The chemical problem at this site was that aromatic rings and charged groups shared a single surface. A binder had to cover the rings while finding partners, or leaving room for water, for the acids and bases around them. The target was a PilT protein domain protein from the Microgenomates group, and the binder was an 86-residue helical minibinder. All structures and binding effects here were computed, not measured, and could be mistaken.

The target sequence, possibly one domain of the protein: MTNIVLDASLAAKWYLRDESDAQTADAIFYDYENDYVQIYFPPLAIYELGNILFTANLRKRITKPDGEKSFKNFIQHPFEYKIPPYANALQLSYRLNITFYDAAYIVLADELKCSFYTGDEKLYKKVKKDFDFIYYLEQYSPRYPSDLK

The starting binder: MRRLSPEELVEAARALYFLYAALSREEFERYKAYKREERAEDARRGSPRSEALREAARRLRFMLRFVPLDPEERAEVEAVYEQLEQ

Here is the predicted structure of the unmutated complex.
């Protein structure tokens, strides 16, 4: 079983039907459901997903009831939540000129010695040269077979 | 509901699962056990369906049996599931 860190931008692809790369995000969930991977989030991801769903409703991408059901699905699910090393996150944010929020995911994955898969291409492009454990979602290789490919 | 393609059926099942199947830890462990049994039964039957279609069917069958769906939610799930049975 392999540990991975995900961010809220990736998790949002499970719940928002108009998101790109939804099949790849579902492949991560299949691997998790079948115990090939263990998914870790910092608690921050809950706040970020809540805001993603709120903003999606303002933009008519999801109804309020569907947003509430999706959020209930996410927070009720038994994902592993880990507090990132906050001081390291701030130091990294200064060094790379990234937000404290983005840095929190990176330092958590570094502490867990595992990969971080992001749904945010801009973040990936900004930090990919500095780390060998950060990936954009589309680079994910399924462990459990999905034969829609 | 009109007839959906195999790809559309997989996408519809995914959307319904993530929308309506809010599973606690106990319910998620039950779902994983259910899937293990269903995979064993599919192997014995020698189903010619793709794994994606079989997994879509497993998601919706589990929801219909074990998730407390209101009547409108149940009707949505049943409509997609009936096409998957074909």
């Amino acid at each position: 079983m392999t540990n991975i860190v995900l961010d809220a931008s990736l998790a949002a692809k499970w719940y928002l039907r108009d998101e790109s790369d939804a099949q790849t995000a579902d492949a991560i969930f299949y691997d998790y459901e079948n115990d090939y991977v263990q998914i870790y989030f910092p608690p921050l991801a809950i706040y970020e997903l809540g805001n993603i769903l709120f903003t999606a409703n303002l933009r008519k991408r999801i109804t309020k009831p569907d947003g509430e059901k999706s959020f209930k699905n996410f927070i009720q699910h038994p994902f592993e939540y880990k507090i990132p090393p906050y001081a390291n996150a701030l130091q990294l944010s200064y060094r790379l000129n990234i937000t404290f929020y983005d840095a929190a995911y990176i330092v958590l994955a570094d502490e867990l010695k595992c990969s971080f898969y992001t749904g945010d291409e801009k973040l990936y492009k900004k930090v990919k040269k500095d780390f060998d454990f950060i990936y954009y979602l589309e680079q994910y290789s399924p462990r459990y077979p999905s034969d829609l490919k | 509901m009109r007839r959906l393609s195999p790809e559309e059926l997989v996408e519809a099942a995914r959307a319904l699962y993530f929308l309506y199947a809010a599973l606690s830890r106990e319910e998620f462990e039950r779902y994983k056990a259910y899937k293990r049994e269903e995979r064993a039964e599919d192997a014995r039957r020698g189903s010619p369906r793709s794994e994606a279609l079989r997994e879509a069917a497993r998601r919706l069958r589990f929801m219909l049996r074990f998730v407390p769906l209101d009547p409108e939610e149940r009707a949505e799930v049943e409509a997609v599931y009936e096409q998957l049975e074909q």

Each variant was compared with the baseline, meaning the best design up to that point.

The first variant combined L19E and K32E. Binder L19, on helix 1, had rested against target D66 and K69, while binder K32, on helix 2, had touched target E33 and formed a salt bridge with target D35. The predicted effect was a large reduction in binding. No reliable pose emerged. Both edits put an acid near target acids, so repulsion was plausible, though neither could be blamed alone.

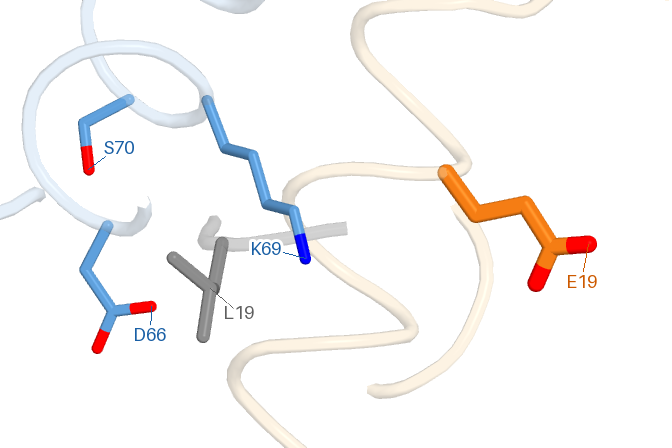
L19E near target D66, K69 and S70, overlaid on the earlier pose, with the old side chain gray, the new one orange and target residues blue. These views use one predicted model apiece and draw its polar contacts as dashes; a bond that most other predictions lack is treated as absent in the text.

K32Y and K35A replaced the binder lysines that had paired with target D35 and E33, respectively. With these edits, the binder was expected to bind far worse. It could not be placed with confidence. Removing both positive charges from an acidic patch might have been responsible, as might the bulk of the tyrosine.

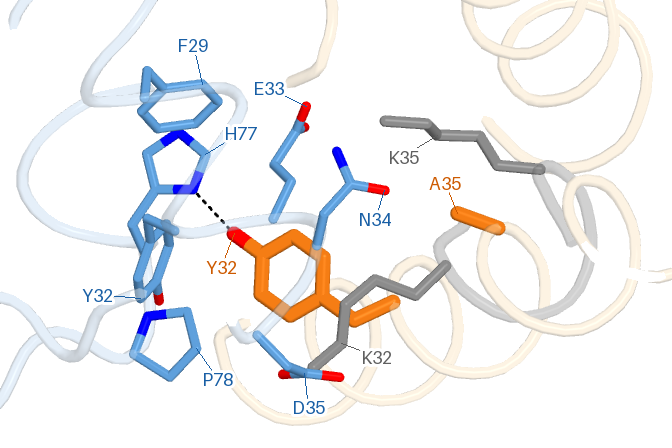
K32Y and K35A among target F29, Y32, E33, N34, D35, H77 and P78.

Next came Y34F and A52D. Binder Y34, on helix 2, had no lasting target contact; binder A52, on helix 3, had touched target L148 and made a backbone hydrogen bond to target D147. The model suggested higher affinity, and both edits entered the baseline. Neither new residue held a steady contact, but binder E55 gained packing and a hydrogen bond with target Y144. Helix 3 may have settled differently, though the contacts did not show which edit helped.

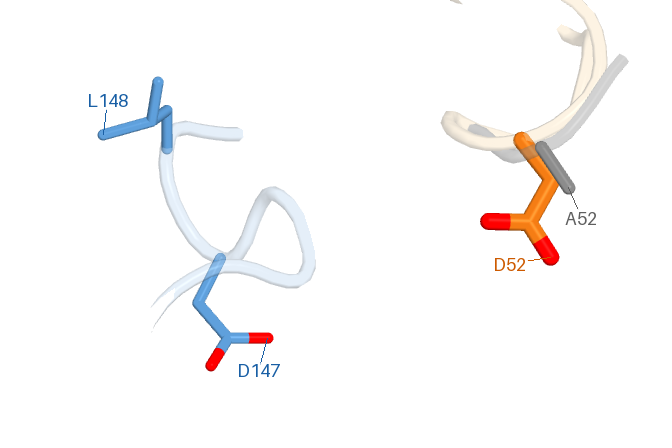
A52D near target D147 and L148.

R25F and R39F exchanged arginines on binder helix 2 for aromatic rings. Binder R25 had lain against target P78, and binder R39 had hydrogen-bonded to target N34 and Y144 while touching Y144 and L148. This variant was predicted to reduce binding sharply. Binder F25 still met target P78, but binder F39 touched only target N34, and binder E51 and E55 lost their hydrogen bonds to target Y144. The rings apparently disturbed a polar network without adding useful packing.

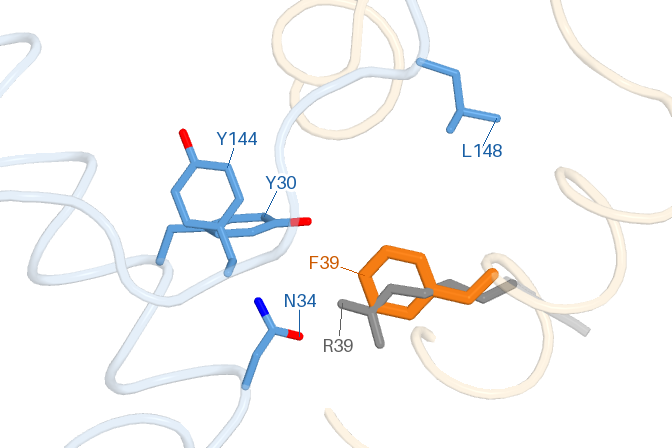
R39F with target Y30, N34, Y144 and L148.

E11D shortened a binder acid that had no steady partner, and R25E reversed the binder's charge beside target P78. Here the binder ended up binding worse in the prediction. Binder D11 gained a salt bridge with target R17, and binder E25 stayed against target P78. An acid near target E80 might have been unwelcome, but the two edits were not separated.

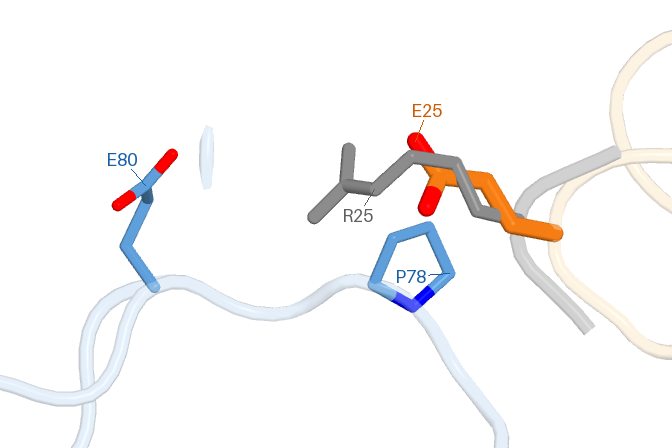
R25E beside target P78 and E80.

F18V was paired with Y31N. Binder F18, on helix 1, had nestled against target W14, Y15 and F29, with a backbone hydrogen bond to target N73; binder Y31, on helix 2, had leaned on target E33. Modelled affinity was left far lower than before. There was no dependable pose to inspect. Valine probably could not fill the space among the target's rings, although the loss of the tyrosine could also have contributed.

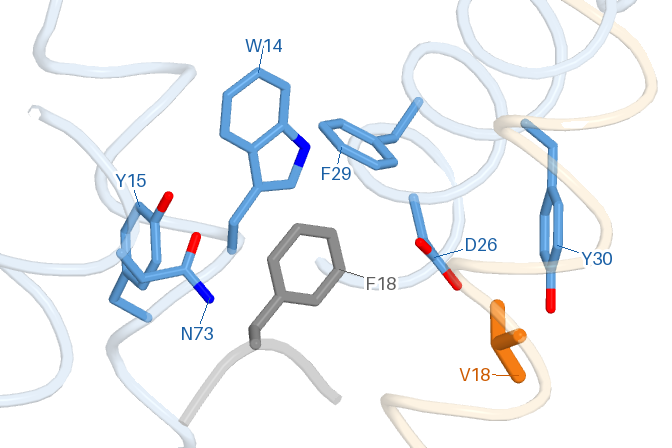
F18V overlaid on the earlier pose, amid target W14, Y15, D26, F29, Y30 and N73.

R25M, on its own, replaced the binder arginine at target P78 with a flexible, uncharged chain. Its computed effect was a large drop in binding. The methionine still touched the proline, yet binder E51 and E55 lost their hydrogen bonds to target Y144. Covering the proline was evidently insufficient, which suggested a role for arginine's guanidinium tip. The local contacts did not explain the changes on helix 3.

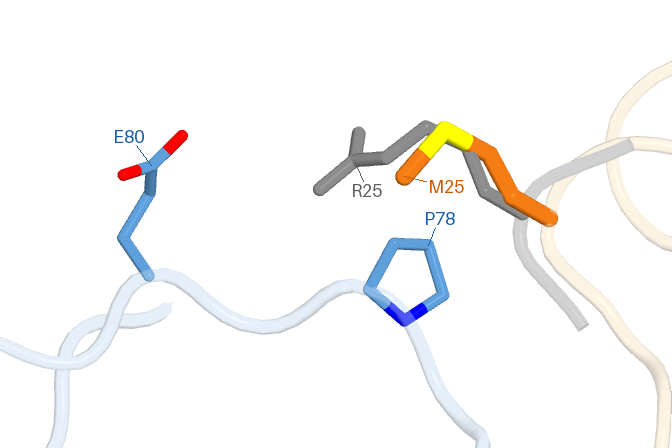
R25M next to target P78 and E80.

A21D and R25K followed. Binder A21, in the loop after helix 1, had hydrogen-bonded to target N73 through its backbone, and binder R25 had covered target P78. The binder was predicted to end up binding much worse. Both contacts survived, but binder A22 left target N73 and binder R59 lost its salt bridge to target D26. Lysine may have been a poor substitute despite its charge, or the aspartate may have unsettled the loop.

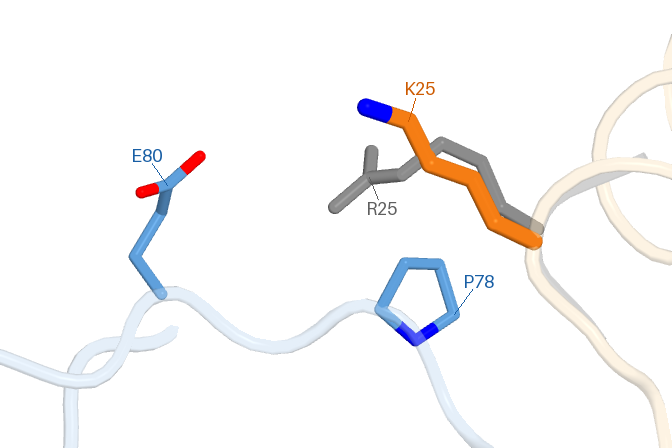
R25K alongside target P78 and E80.

L19R changed the binder leucine lying against target D66 and K69, while D52A restored alanine at a binder position that had lost its steady contacts. The model put affinity higher than before, and both edits were carried forward. Binder R19 packed against target D66, formed a salt bridge with it and hydrogen-bonded to target S70, despite the like charge of target R17 nearby. Binder A52 showed no steady contact. Arginine's better match to this polar patch was the likelier explanation, consistent with the earlier result for glutamate, though it was not tested alone.

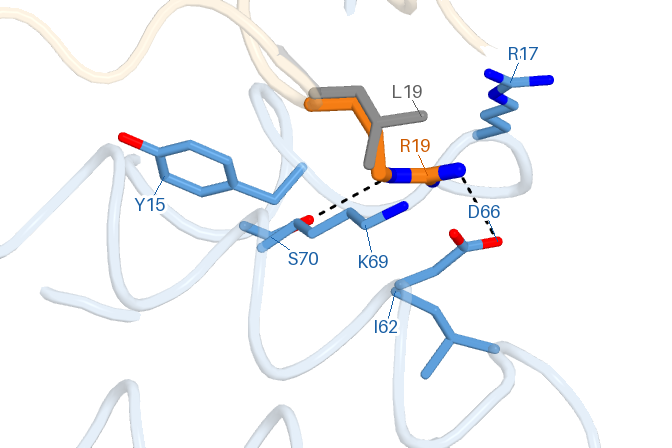
L19R among target Y15, R17, I62, D66, K69 and S70.

R25Y was combined with R59H. In this baseline, binder R25 touched target P78, hydrogen-bonded to its backbone and paired with target E80. Binder R59, on helix 3, bridged target D26 and E33 and both packed against and hydrogen-bonded to target Y30. The variant's predicted effect was a steep loss of binding. Binder Y25 kept only the proline packing, while binder H59 touched target Y30 and hydrogen-bonded to target E33. Losing the salt bridges at both positions was a likely cause.

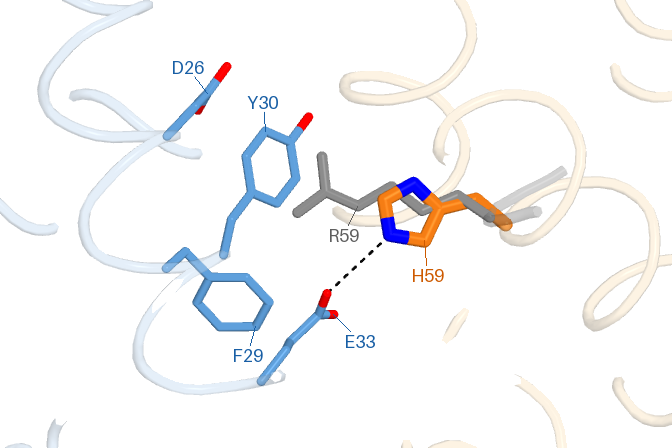
R59H with target D26, F29, Y30 and E33.

K35M and R39A removed the binder lysine paired with target E33 and the binder arginine that reached target N34 and Y144. The binder was expected to bind about as well as before, and the baseline stayed. Neither replacement kept a steady contact. These interactions therefore seemed dispensable, unless new ones, such as binder E11 pairing with target R17, compensated. In hindsight, that cast more suspicion on K32Y and R25F in the earlier pairs, although the substitutions at 35 and 39 differed.

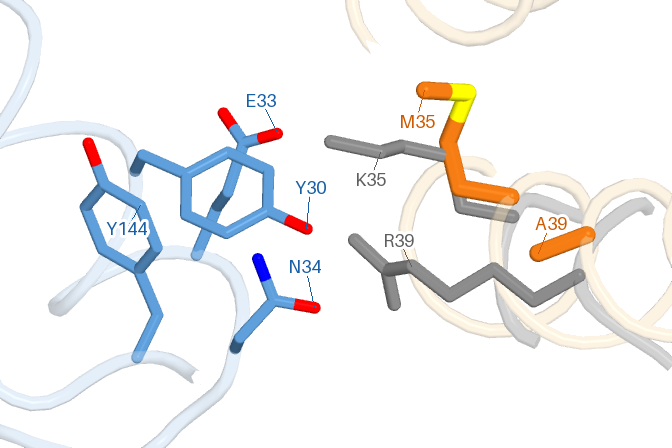
R39A and K35M near target Y30, E33, N34 and Y144.

F18I alone replaced the binder ring that sat against target W14, Y15 and F29. The model suggested that this left affinity far lower. The pose shifted, and the isoleucine touched only target Y15, with the backbone hydrogen bond to target N73 gone. Since isoleucine is also hydrophobic, the site appeared to need the size and flat shape of a ring.

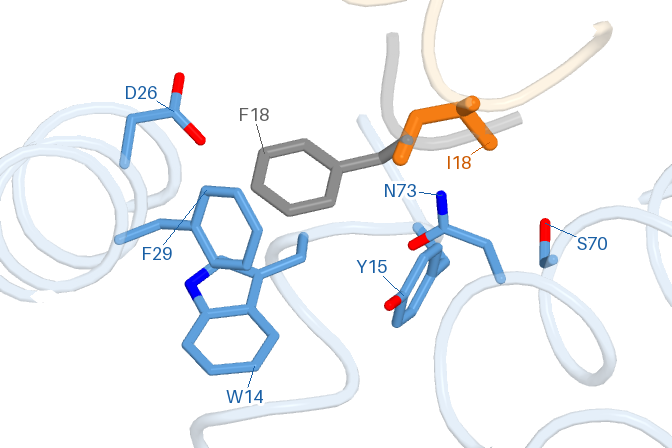
F18I amid target W14, Y15, D26, F29, S70 and N73.

Y17F removed the hydroxyl from a residue on binder helix 1 that packed against target F29 and made a backbone hydrogen bond to target N73. What it did to predicted binding was improve it, so it joined the baseline. The phenylalanine kept both contacts. Binder R19 gained a hydrogen bond to the backbone of target Y15, while binder R59 lost its salt bridge to target E33. The hydroxyl had no steady target partner in the preceding baseline, so removing it may have spared the cost of stripping away its water.

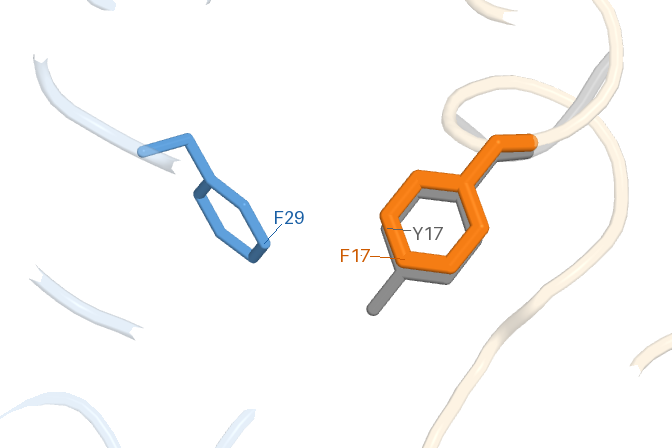
Y17F beside target F29.

R14K and A22S came together. Binder R14, on helix 1, had touched target A22 and formed a salt bridge with target D26; the binder's own A22, in the loop, had touched target K72 and N73. Computed binding ended up about where it had been, and neither edit was kept. Binder K14 preserved the salt bridge, and binder S22 stayed against target N73. Keeping a positive charge at one position and a small side chain at the other seemed sufficient.

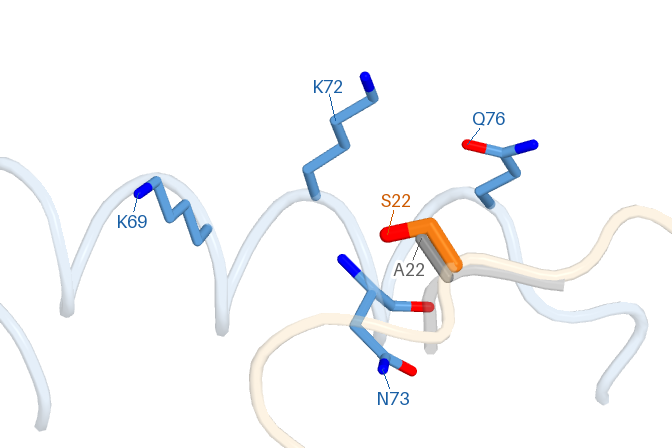
A22S near target K69, K72, N73 and Q76.

F18L and Y31V replaced the binder's ring at target W14, Y15 and F29 and the binder tyrosine that now hydrogen-bonded to target E33. Predicted affinity fell far below the baseline. No convincing pose was found. This fitted a need for an aromatic residue at binder position 18, but left the contribution of position 31 unresolved.

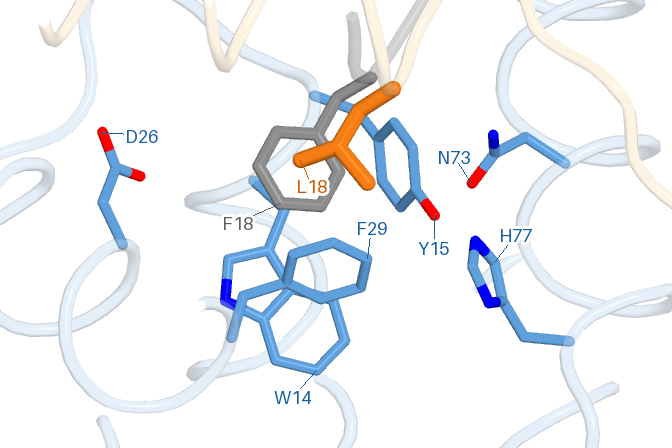
F18L with target W14, Y15, D26, F29, N73 and H77.

F18I was then paired with R59M. Binder F18 had occupied the same aromatic cluster, and binder R59 had engaged target D26 and Y30. The modelled effect was a large reduction in binding. Binder I18 touched target W14, D26 and F29 but missed Y15, and binder M59 kept only its packing against target Y30. Because F18I had been costly alone, this said little about R59M.

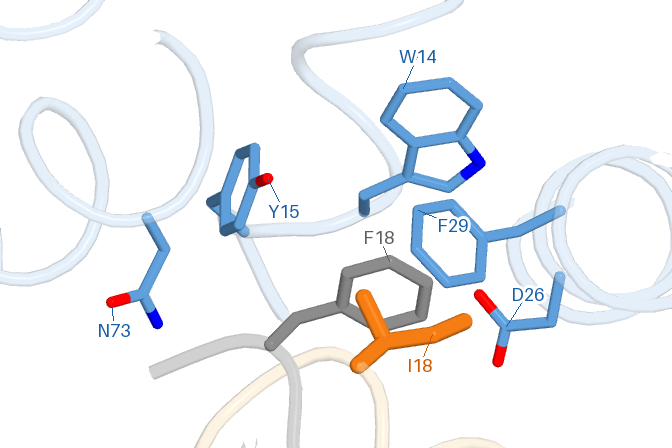
F18I among target W14, Y15, D26, F29 and N73.

The best design overall carried Y17F, L19R and Y34F, with binder position 52 back at alanine. It had a confidently modelled interface and was predicted to bind far better than the start.

Its sequence: MRRLSPEELVEAARALFFRYAALSREEFERYKAFKREERAEDARRGSPRSEALREAARRLRFMLRFVPLDPEERAEVEAVYEQLEQ

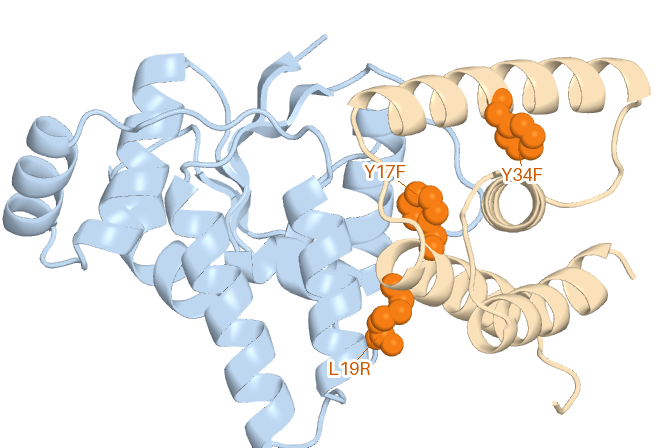
The final complex, with the target pale blue, the binder pale orange and side chains differing from the start as orange spheres.

The predictions favored an aromatic core on binder helix 1: F18 against target W14, Y15 and F29, and phenylalanine over tyrosine at 17, also against target F29. Around it they favored binder R25 at target P78 and E80 and, less conclusively, binder R19 at target D66 and S70. A positive residue at binder 14 suited target D26. Binder Y31, K32 and R59 looked worth keeping for the patch around target D26, Y30, E33 and D35, although they were only ever changed alongside other edits. Binder positions 22, 35 and 39 appeared more forgiving. The predictions argued against aliphatic side chains at binder 18, against replacing binder R25, and, more tentatively, against acids at binder 19 and 32, where the target already had acids of its own.